The target was a DUF7344 domain-containing protein from Halobacteria.

Target sequence: MTSRSPPERDPIEFVRAAFDWLDEDDAPDASAETLDDAFALLADQRRRLLLSVLHTYGEELTLPDAAEEVAIRETGHNVADIPAEQVQKVYLSLYHDHLPRLVDAGLLEYDQERDLVTPNGLS

Starting minibinder sequence: SINFTDEEINFLETFKTILMLLFRRIKKKGLSEEEKKKAARKALSKLLKVFIRRAKEKGIDVEKLAELVKNVIESELKELFSQ

Here is the predicted structure of the unmutated complex.
């Protein structure tokens, strides 16, 4: 008796089939405007990395820990090889620029007293 | 060409991050497997529509990215249905 896997789709045909899907159902659930706003907000790599880090751990992190993880992913280096100044720059940009934008968009929560960041899903 | 520009990579990674966020919300709902598949298909269809339109606006060839897009989708589906 032989075992046989089902054939996999050609990647180009998969994307072309997605084009055909777009004409299938027009019933709105999430607005295209919300997704457009997400594309604009998340064009910034550091914002994407912060969200990815938080969702990888599946739990809250301190902002310093998140900054360290973001710095690791930005550089591709082990933490020991990243200058402390680089991690500090990441932390300051997260605190002053990226966190306020992501909180305002409802993508994460920030407890400033405990310096804790918690992920939220896109609605 | 096989080489991807920084803009193409950035655009794909933006797509991946948004898809991850949509699927995480679906996963949190505690849906049956069939309901989860239906919700995932609907979310993906809407996201792909926006992705394709923005690619056209940016002059990005979606067919060039097709294999990478498929890999992202398969990876995120795997995460959605994981434990």
């Amino acid at each position: 008796m032989t075992s046989r896997s089902p054939p996999e789709r050609d990647p180009i045909e998969f994307v072309r089939a997605a084009f055909d899907w777009l004409d299938e159902d027009d019933a709105p659930d999430a607005s295209a405007e919300t997704l457009d706003d997400a594309f604009a907000l998340l064009a910034d790599q550091r914002r994407r990395l912060l969200l990815s880090v938080l969702h990888t751990y599946g739990e809250e992190l301190t902002l310093p820990d998140a900054a360290e993880e973001v710095a690791i992913r930005e550089t591709g280096h082990n933490v020991a090889d990243i200058p402390a100044e680089q991690v500090q720059k990441v932390y300051l940009s997260l605190y002053h620029d990226h966190l306020p934008r992501l909180v305002d968009a409802g993508l994460l929560e920030y407890d400033q007293e405990r310096d804790l960041v918690t992920p939220n899903g896109l609605s | 060409s096989i080489n991807f520009t920084d803009e193409e990579i950035n655009f794909l990674e933006t797509f991946k991050t948004i898809l991850m966020l949509l699927f995480r919300r679906i996963k949190k709902k505690g849906l049956s497997e069939e309901e989860k598949k239906k919700a995932a298909r609907k979310a993906l269809s809407k996201l792909l529509k926006v992705f394709i339109r923005r690619a056209k606006e940016k002059g990005i060839d979606v067919e060039k990215l097709a294999e990478l897009v498929k890999n992202v989708i398969e990876s995120e589906l795997k995460e959605l249905f994981s434990q």

Structures and outcomes were computed rather than measured, with each effect obtained by comparing predicted interfaces.

The first variant introduced Val50→Thr in binder helix 2 and Phe81→Met in helix 3. Val50 had rested against target Leu35, Asp36 and Phe39, while Phe81 had no stable contact. With these replacements, affinity was predicted to rise, and the variant became the reference. Thr50 kept Leu35 and Phe39 but left Asp36, and Met81 stayed off the interface. The contacts did not explain the gain.

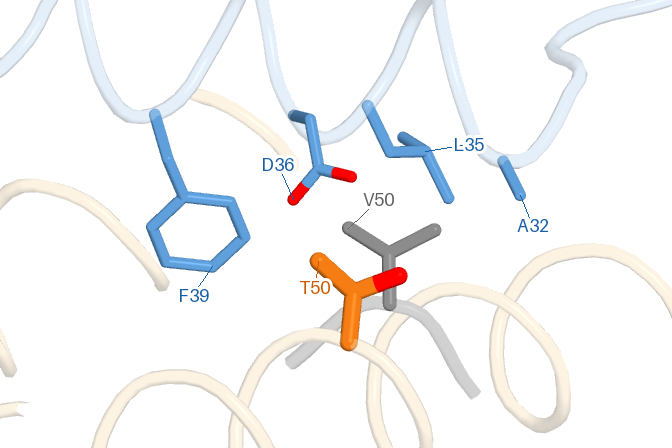
Val50→Thr beside target Ala32, Leu35, Asp36 and Phe39, with the old side chain gray, the new one orange and target residues blue. In every panel, a dashed line is a polar contact in that particular model; the description keeps to bonds found in a majority of the models.

Ile18→Val, in helix 1, was combined with the reversion Thr50→Val. Ile18 had touched target Ala38 and Phe39, and Thr50 Leu35 and Phe39. The prediction read as a large loss in affinity. Val18 kept only Phe39, while Val50 regained Asp36. Reduced hydrophobic packing at position 18 may have contributed, but its effect was not separated from the reversion.

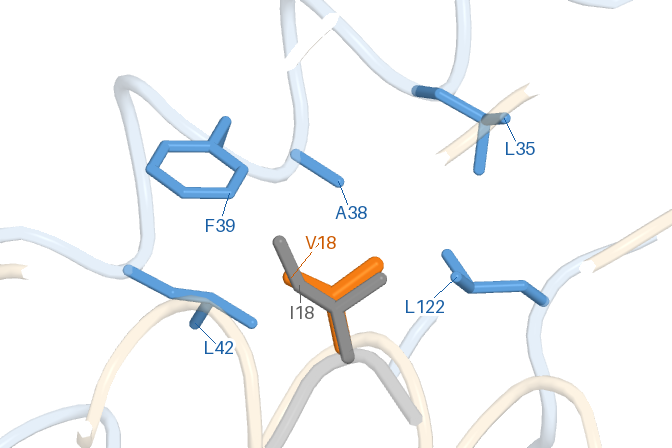
Ile18→Val near target Ala38 and Phe39.

Phe15→Tyr and Arg24→Val both altered helix 1. Phe15 had grazed target Phe39, and Arg24 had lain against target His55, hydrogen-bonding to its backbone. The modelled interface bound about as well as the reference, which was retained. Tyr15 remained marginal, and Val24 touched His55 without the hydrogen bond, suggesting that this bond was dispensable.

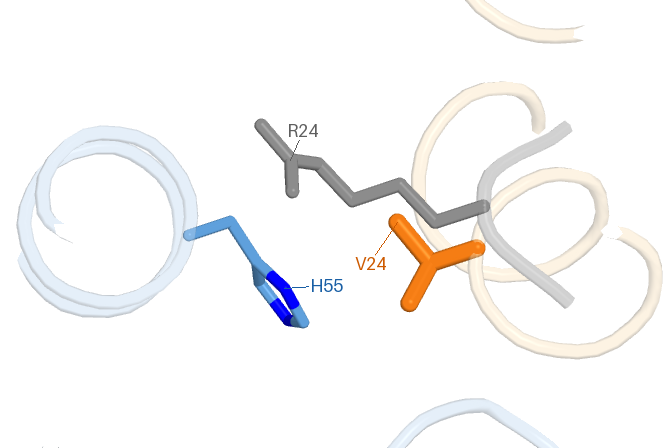
Arg24→Val beside target His55.

Ile18→Thr and Leu47→Trp replaced two residues bordering target Phe39; Ile18 had also met Ala38, and Leu47, in helix 2, Leu35. With this pair, affinity was predicted to fall sharply. No reliable binding pose emerged, so new contacts could not be assigned. Added polarity at a hydrophobic patch, the bulk of tryptophan, or both could have been responsible.

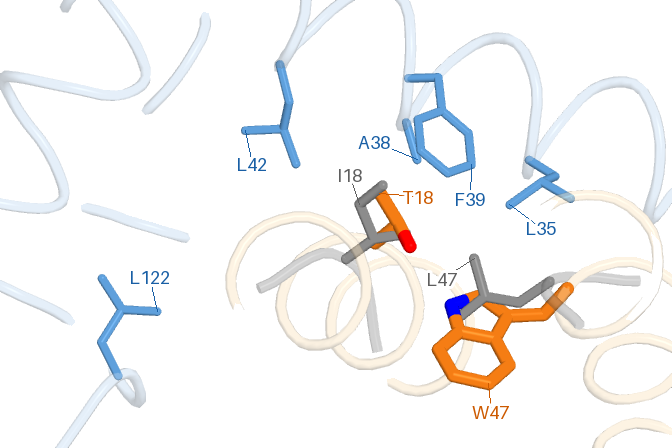
Ile18→Thr and Leu47→Trp with target Leu35, Ala38 and Phe39.

The next variant carried Phe15→Trp and, in helix 2, Arg41→Phe. Phe15 had only brushed target Phe39, and Arg41 had no consistent partner. A large loss in affinity was the computed result. Trp15 reached Phe39 and Phe41 met target Trp21, but binder Phe51 lost Phe39. The larger ring at position 15 may have disturbed existing packing.

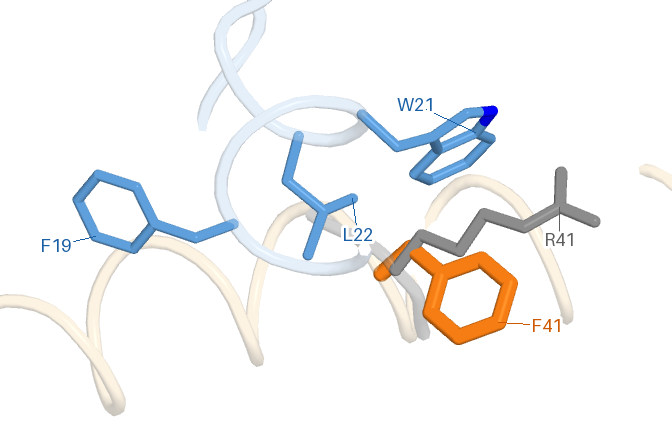
Arg41→Phe near target Phe19, Trp21 and Leu22.

Ser45→Leu and Lys49→Leu changed helix 2 where it faced target Leu22, which Ser45 had contacted and Lys49 had skimmed. This variant was predicted to bind worse. Leu45 lay against target Phe19 and Leu22, Leu49 grazed Phe19, and the binder shifted. Polar side chains may have better suited the acidic target loop nearby.

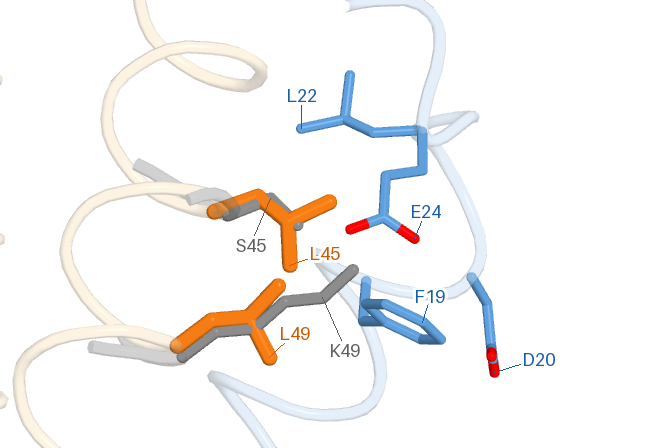
Ser45→Leu and Lys49→Leu with target Phe19, Asp20, Leu22 and Glu24.

Glu13→Asp and Arg25→Leu were made in helix 1, where Glu13 had touched target Arg48, and Arg25 target Leu122 and Ser123. With both present, predicted affinity fell. Asp13 kept Arg48, and Leu25 met Gly121 and Leu122 in an altered pose. The target's terminal loop may have preferred a polar partner, although neither replacement was tested alone.

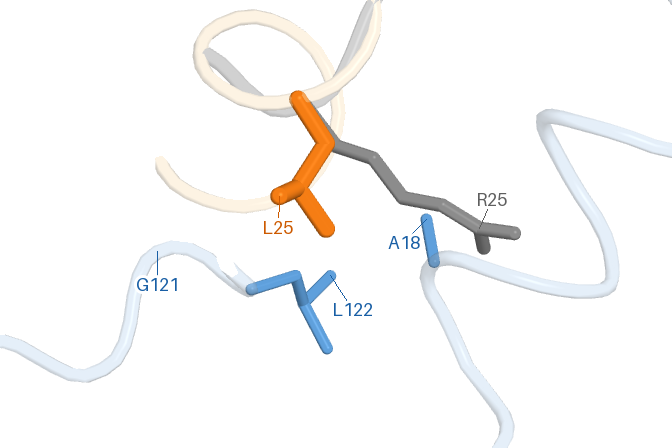
Arg25→Leu near target Gly121 and Leu122, with the old binder superimposed on the new pose.

Arg24→Tyr was tested alone, replacing the arginine that contacted target His55 and bonded to its backbone. The prediction indicated a gain in affinity, and this variant became the reference. Tyr24 kept His55 and extended to target Pro119, Asn120 and Gly121. Binder Thr17 and Met20 also gained target Leu51, and Glu13 formed a salt bridge with target Arg48. The broad ring probably spanned a surface that neither arginine nor valine had covered.

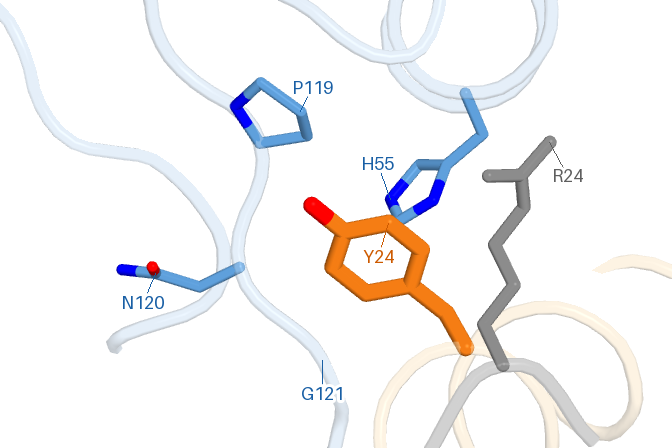
Arg24→Tyr with target His55, Pro119, Asn120 and Gly121.

Met20→Lys accompanied the reversion Tyr24→Arg. In helix 1, Met20 had covered target Leu51, Ser52 and His55, and Tyr24 His55 and Pro119 through Gly121. The modelled interface bound far worse. Lys20 had no stable contact, Arg24 kept only His55, and binder Glu13 lost target Arg48. The reversion presumably surrendered the earlier gain, and a charge facing Leu51 may have added to the cost.

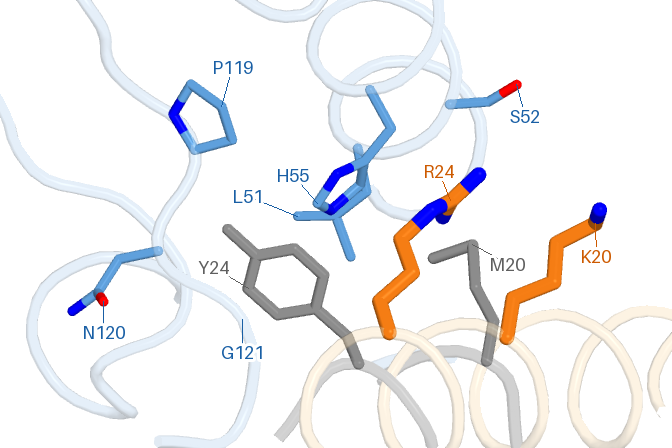
Tyr24→Arg and Met20→Lys near target Leu51, Ser52, His55 and Asn120.

Ile18→Leu was paired with Ala66→Val in helix 3. Ile18 had met target Ala38 and Phe39, and Ala66 target Pro11 and Ile12. Affinity was predicted to decline. Leu18 added target Leu42, Val66 exchanged Ile12 for Val15, and binder Glu13 lost its salt bridge to Arg48. The altered side-chain shapes may have fitted less well despite the added contact.

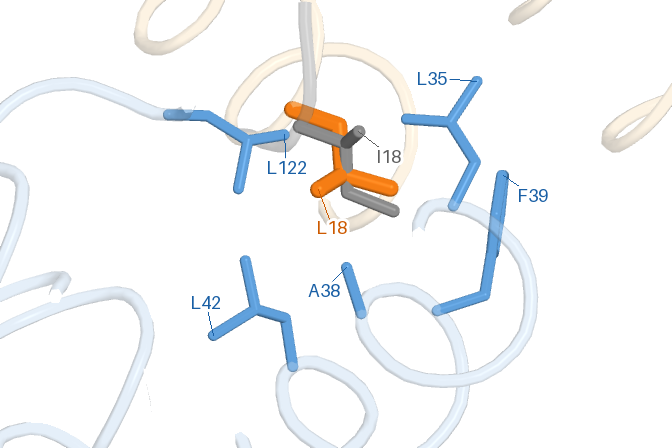
Ile18→Leu near target Ala38, Phe39 and Leu42.

Leu21→His replaced a helix 1 residue that had nestled among target Leu51, His55, Leu107 and Leu122, sharing a backbone hydrogen bond with Leu122. The computed outcome was a loss in affinity. His21 hydrogen-bonded to His55 and kept Leu107 but lost Leu51 and Leu122. A polar ring apparently suited this leucine-rich pocket poorly.

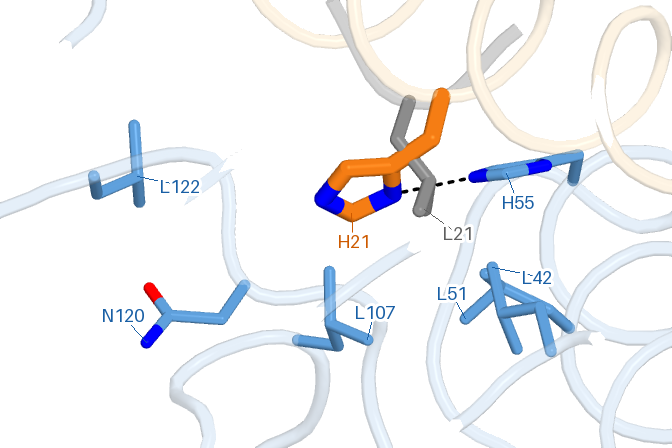
Leu21→His among target Leu51, His55, Leu107 and Leu122.

Arg25→Asn and Leu48→Met changed two loosely engaged residues. Arg25 had skimmed target Gly121, Leu122 and Ser123, and Leu48, in helix 2, target Phe19 and Leu22. The variant was predicted to bind better and became the reference. Asn25 settled against Gly121 and hydrogen-bonded to the Leu122 backbone, while Met48 only brushed target Val15 and Phe19. The short amide's bond was a plausible cause, but it was not isolated.

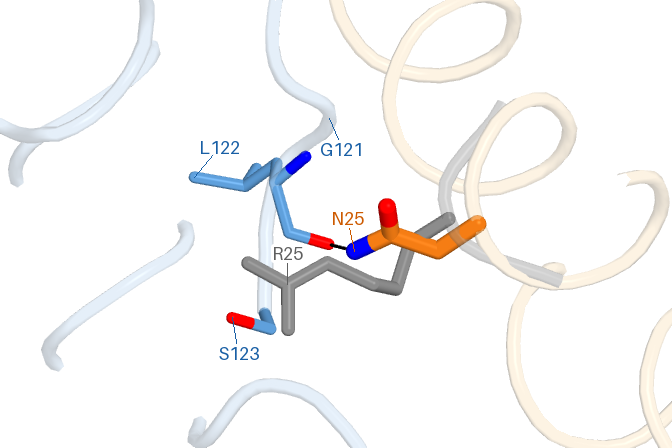
Arg25→Asn beside target Gly121, Leu122 and Ser123.

Ile52→Val shortened a helix 2 side chain that had touched target Phe19. Predicted affinity held roughly steady, and the reference was kept. Val52 had no persistent contact, while binder Leu44 gained target Trp21. The Phe19 contact was apparently minor or offset elsewhere.

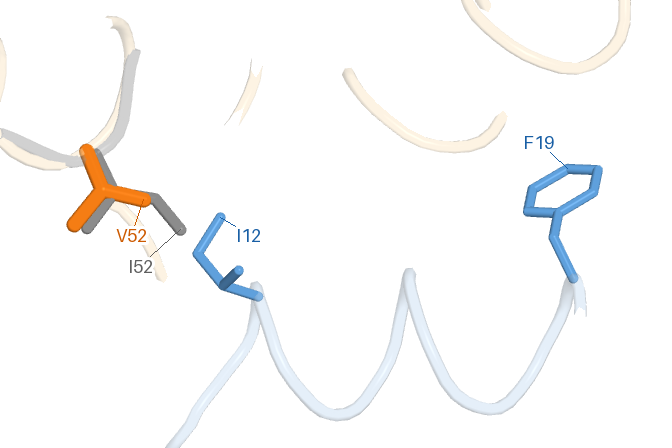
Ile52→Val near target Ile12 and Phe19.

Val62→Lys and Glu67→Pro altered helix 3, where Val62 had grazed target Val15 and Glu67 had met target Pro11. The prediction showed no real difference, and neither was retained. Lys62 brushed target Ile12, and Pro67 had no stable partner, suggesting that these positions contributed little.

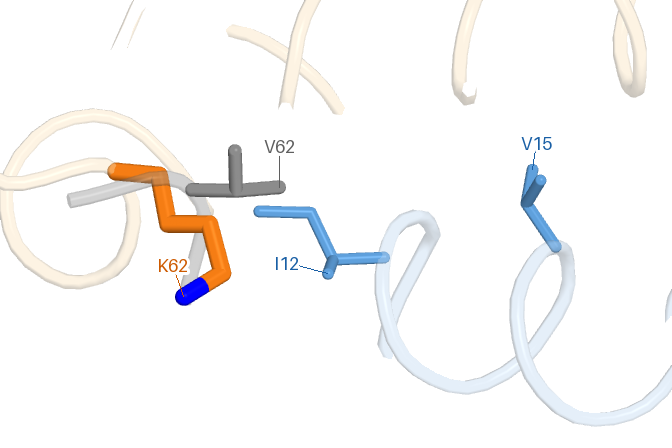
Val62→Lys near target Ile12 and Val15.

Ile18→Val recurred with Lys46→Pro in helix 2. Ile18 had contacted target Ala38 and Phe39, while Lys46 had skimmed target Leu35 and the loop from Asp25 to Ala30. The modelled interface bound much like the reference, which stood. Val18 kept both partners this time, and Pro46 met target Pro28 and Leu35. Tolerance of valine therefore seemed to depend on the surrounding sequence.

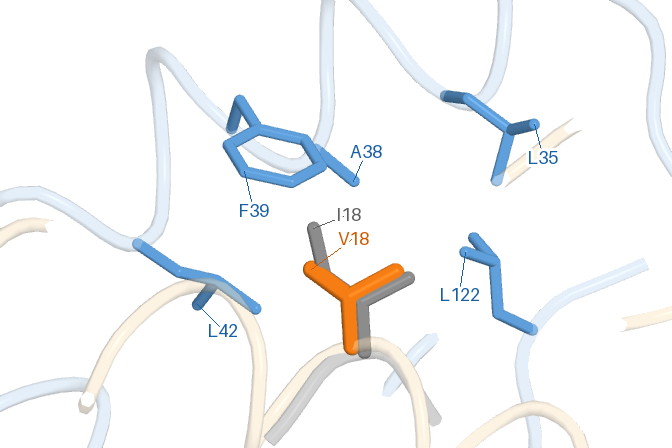
Ile18→Val with target Leu35, Ala38, Phe39 and Leu42.

Ser45→Met was also combined with Lys46→Pro. Ser45 had touched target Leu22 and hydrogen-bonded to its backbone, while Lys46 had lightly contacted Leu35 and the preceding loop. Affinity was predicted to stay about level, leaving the reference unchanged. In a shifted pose, Met45 reached target Arg16 and Pro46 again met Pro28 and Leu35, while binder Lys49 and Ile52 lost target Phe19. These gains and losses may have cancelled.

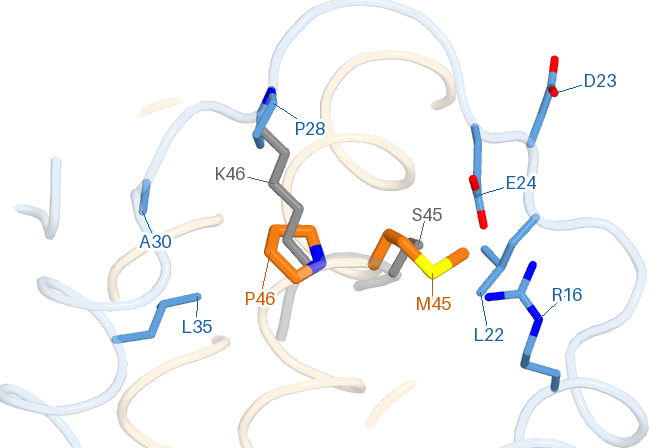
Lys46→Pro and Ser45→Met near target Arg16, Leu22, Pro28 and Leu35.

The best design carried Arg24→Tyr, Arg25→Asn, Leu48→Met, Val50→Thr and Phe81→Met. It was predicted to bind far better than the starting design, through a confidently modelled interface.

Final sequence: SINFTDEEINFLETFKTILMLLFYNIKKKGLSEEEKKKAARKALSKLMKTFIRRAKEKGIDVEKLAELVKNVIESELKELMSQ

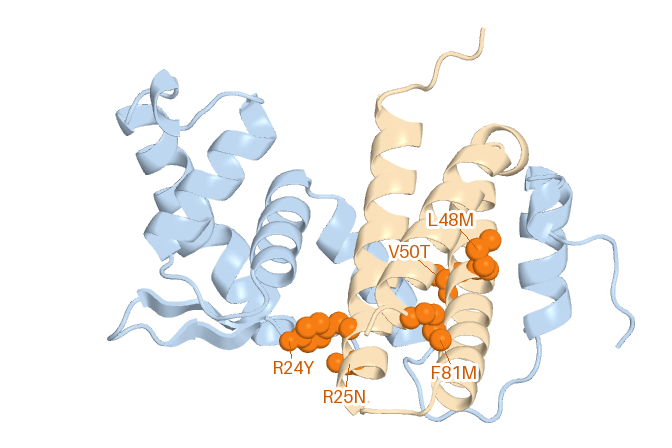
The final complex, with the target pale blue, the binder pale orange and side chains that differ from the start as orange spheres.

Overall, the predictions favored surrounding target Phe39 with mostly hydrophobic side chains: binder Phe11, Ile18, Leu47 and Phe51, alongside Thr14 and Thr50. Polar contacts flanked this patch, with binder Asn10 and Thr14 hydrogen-bonding to target Arg48, and Arg53 and Arg54 forming salt bridges with target Asp36. Near target His55 and Leu122, the preferred binder residues were nonpolar at 20, leucine at 21, tyrosine at 24 and a short hydrogen-bonding amide at 25; of these, only 21 and 24 were tested singly.

The predictions disfavored histidine at 21 and, within paired replacements, a charge at 20, threonine or leucine at 18, tryptophan beside target Phe39, and leucines at 45 and 49. Binder positions 46, 52, 62 and 67 tolerated the replacements tried, without predicted benefit.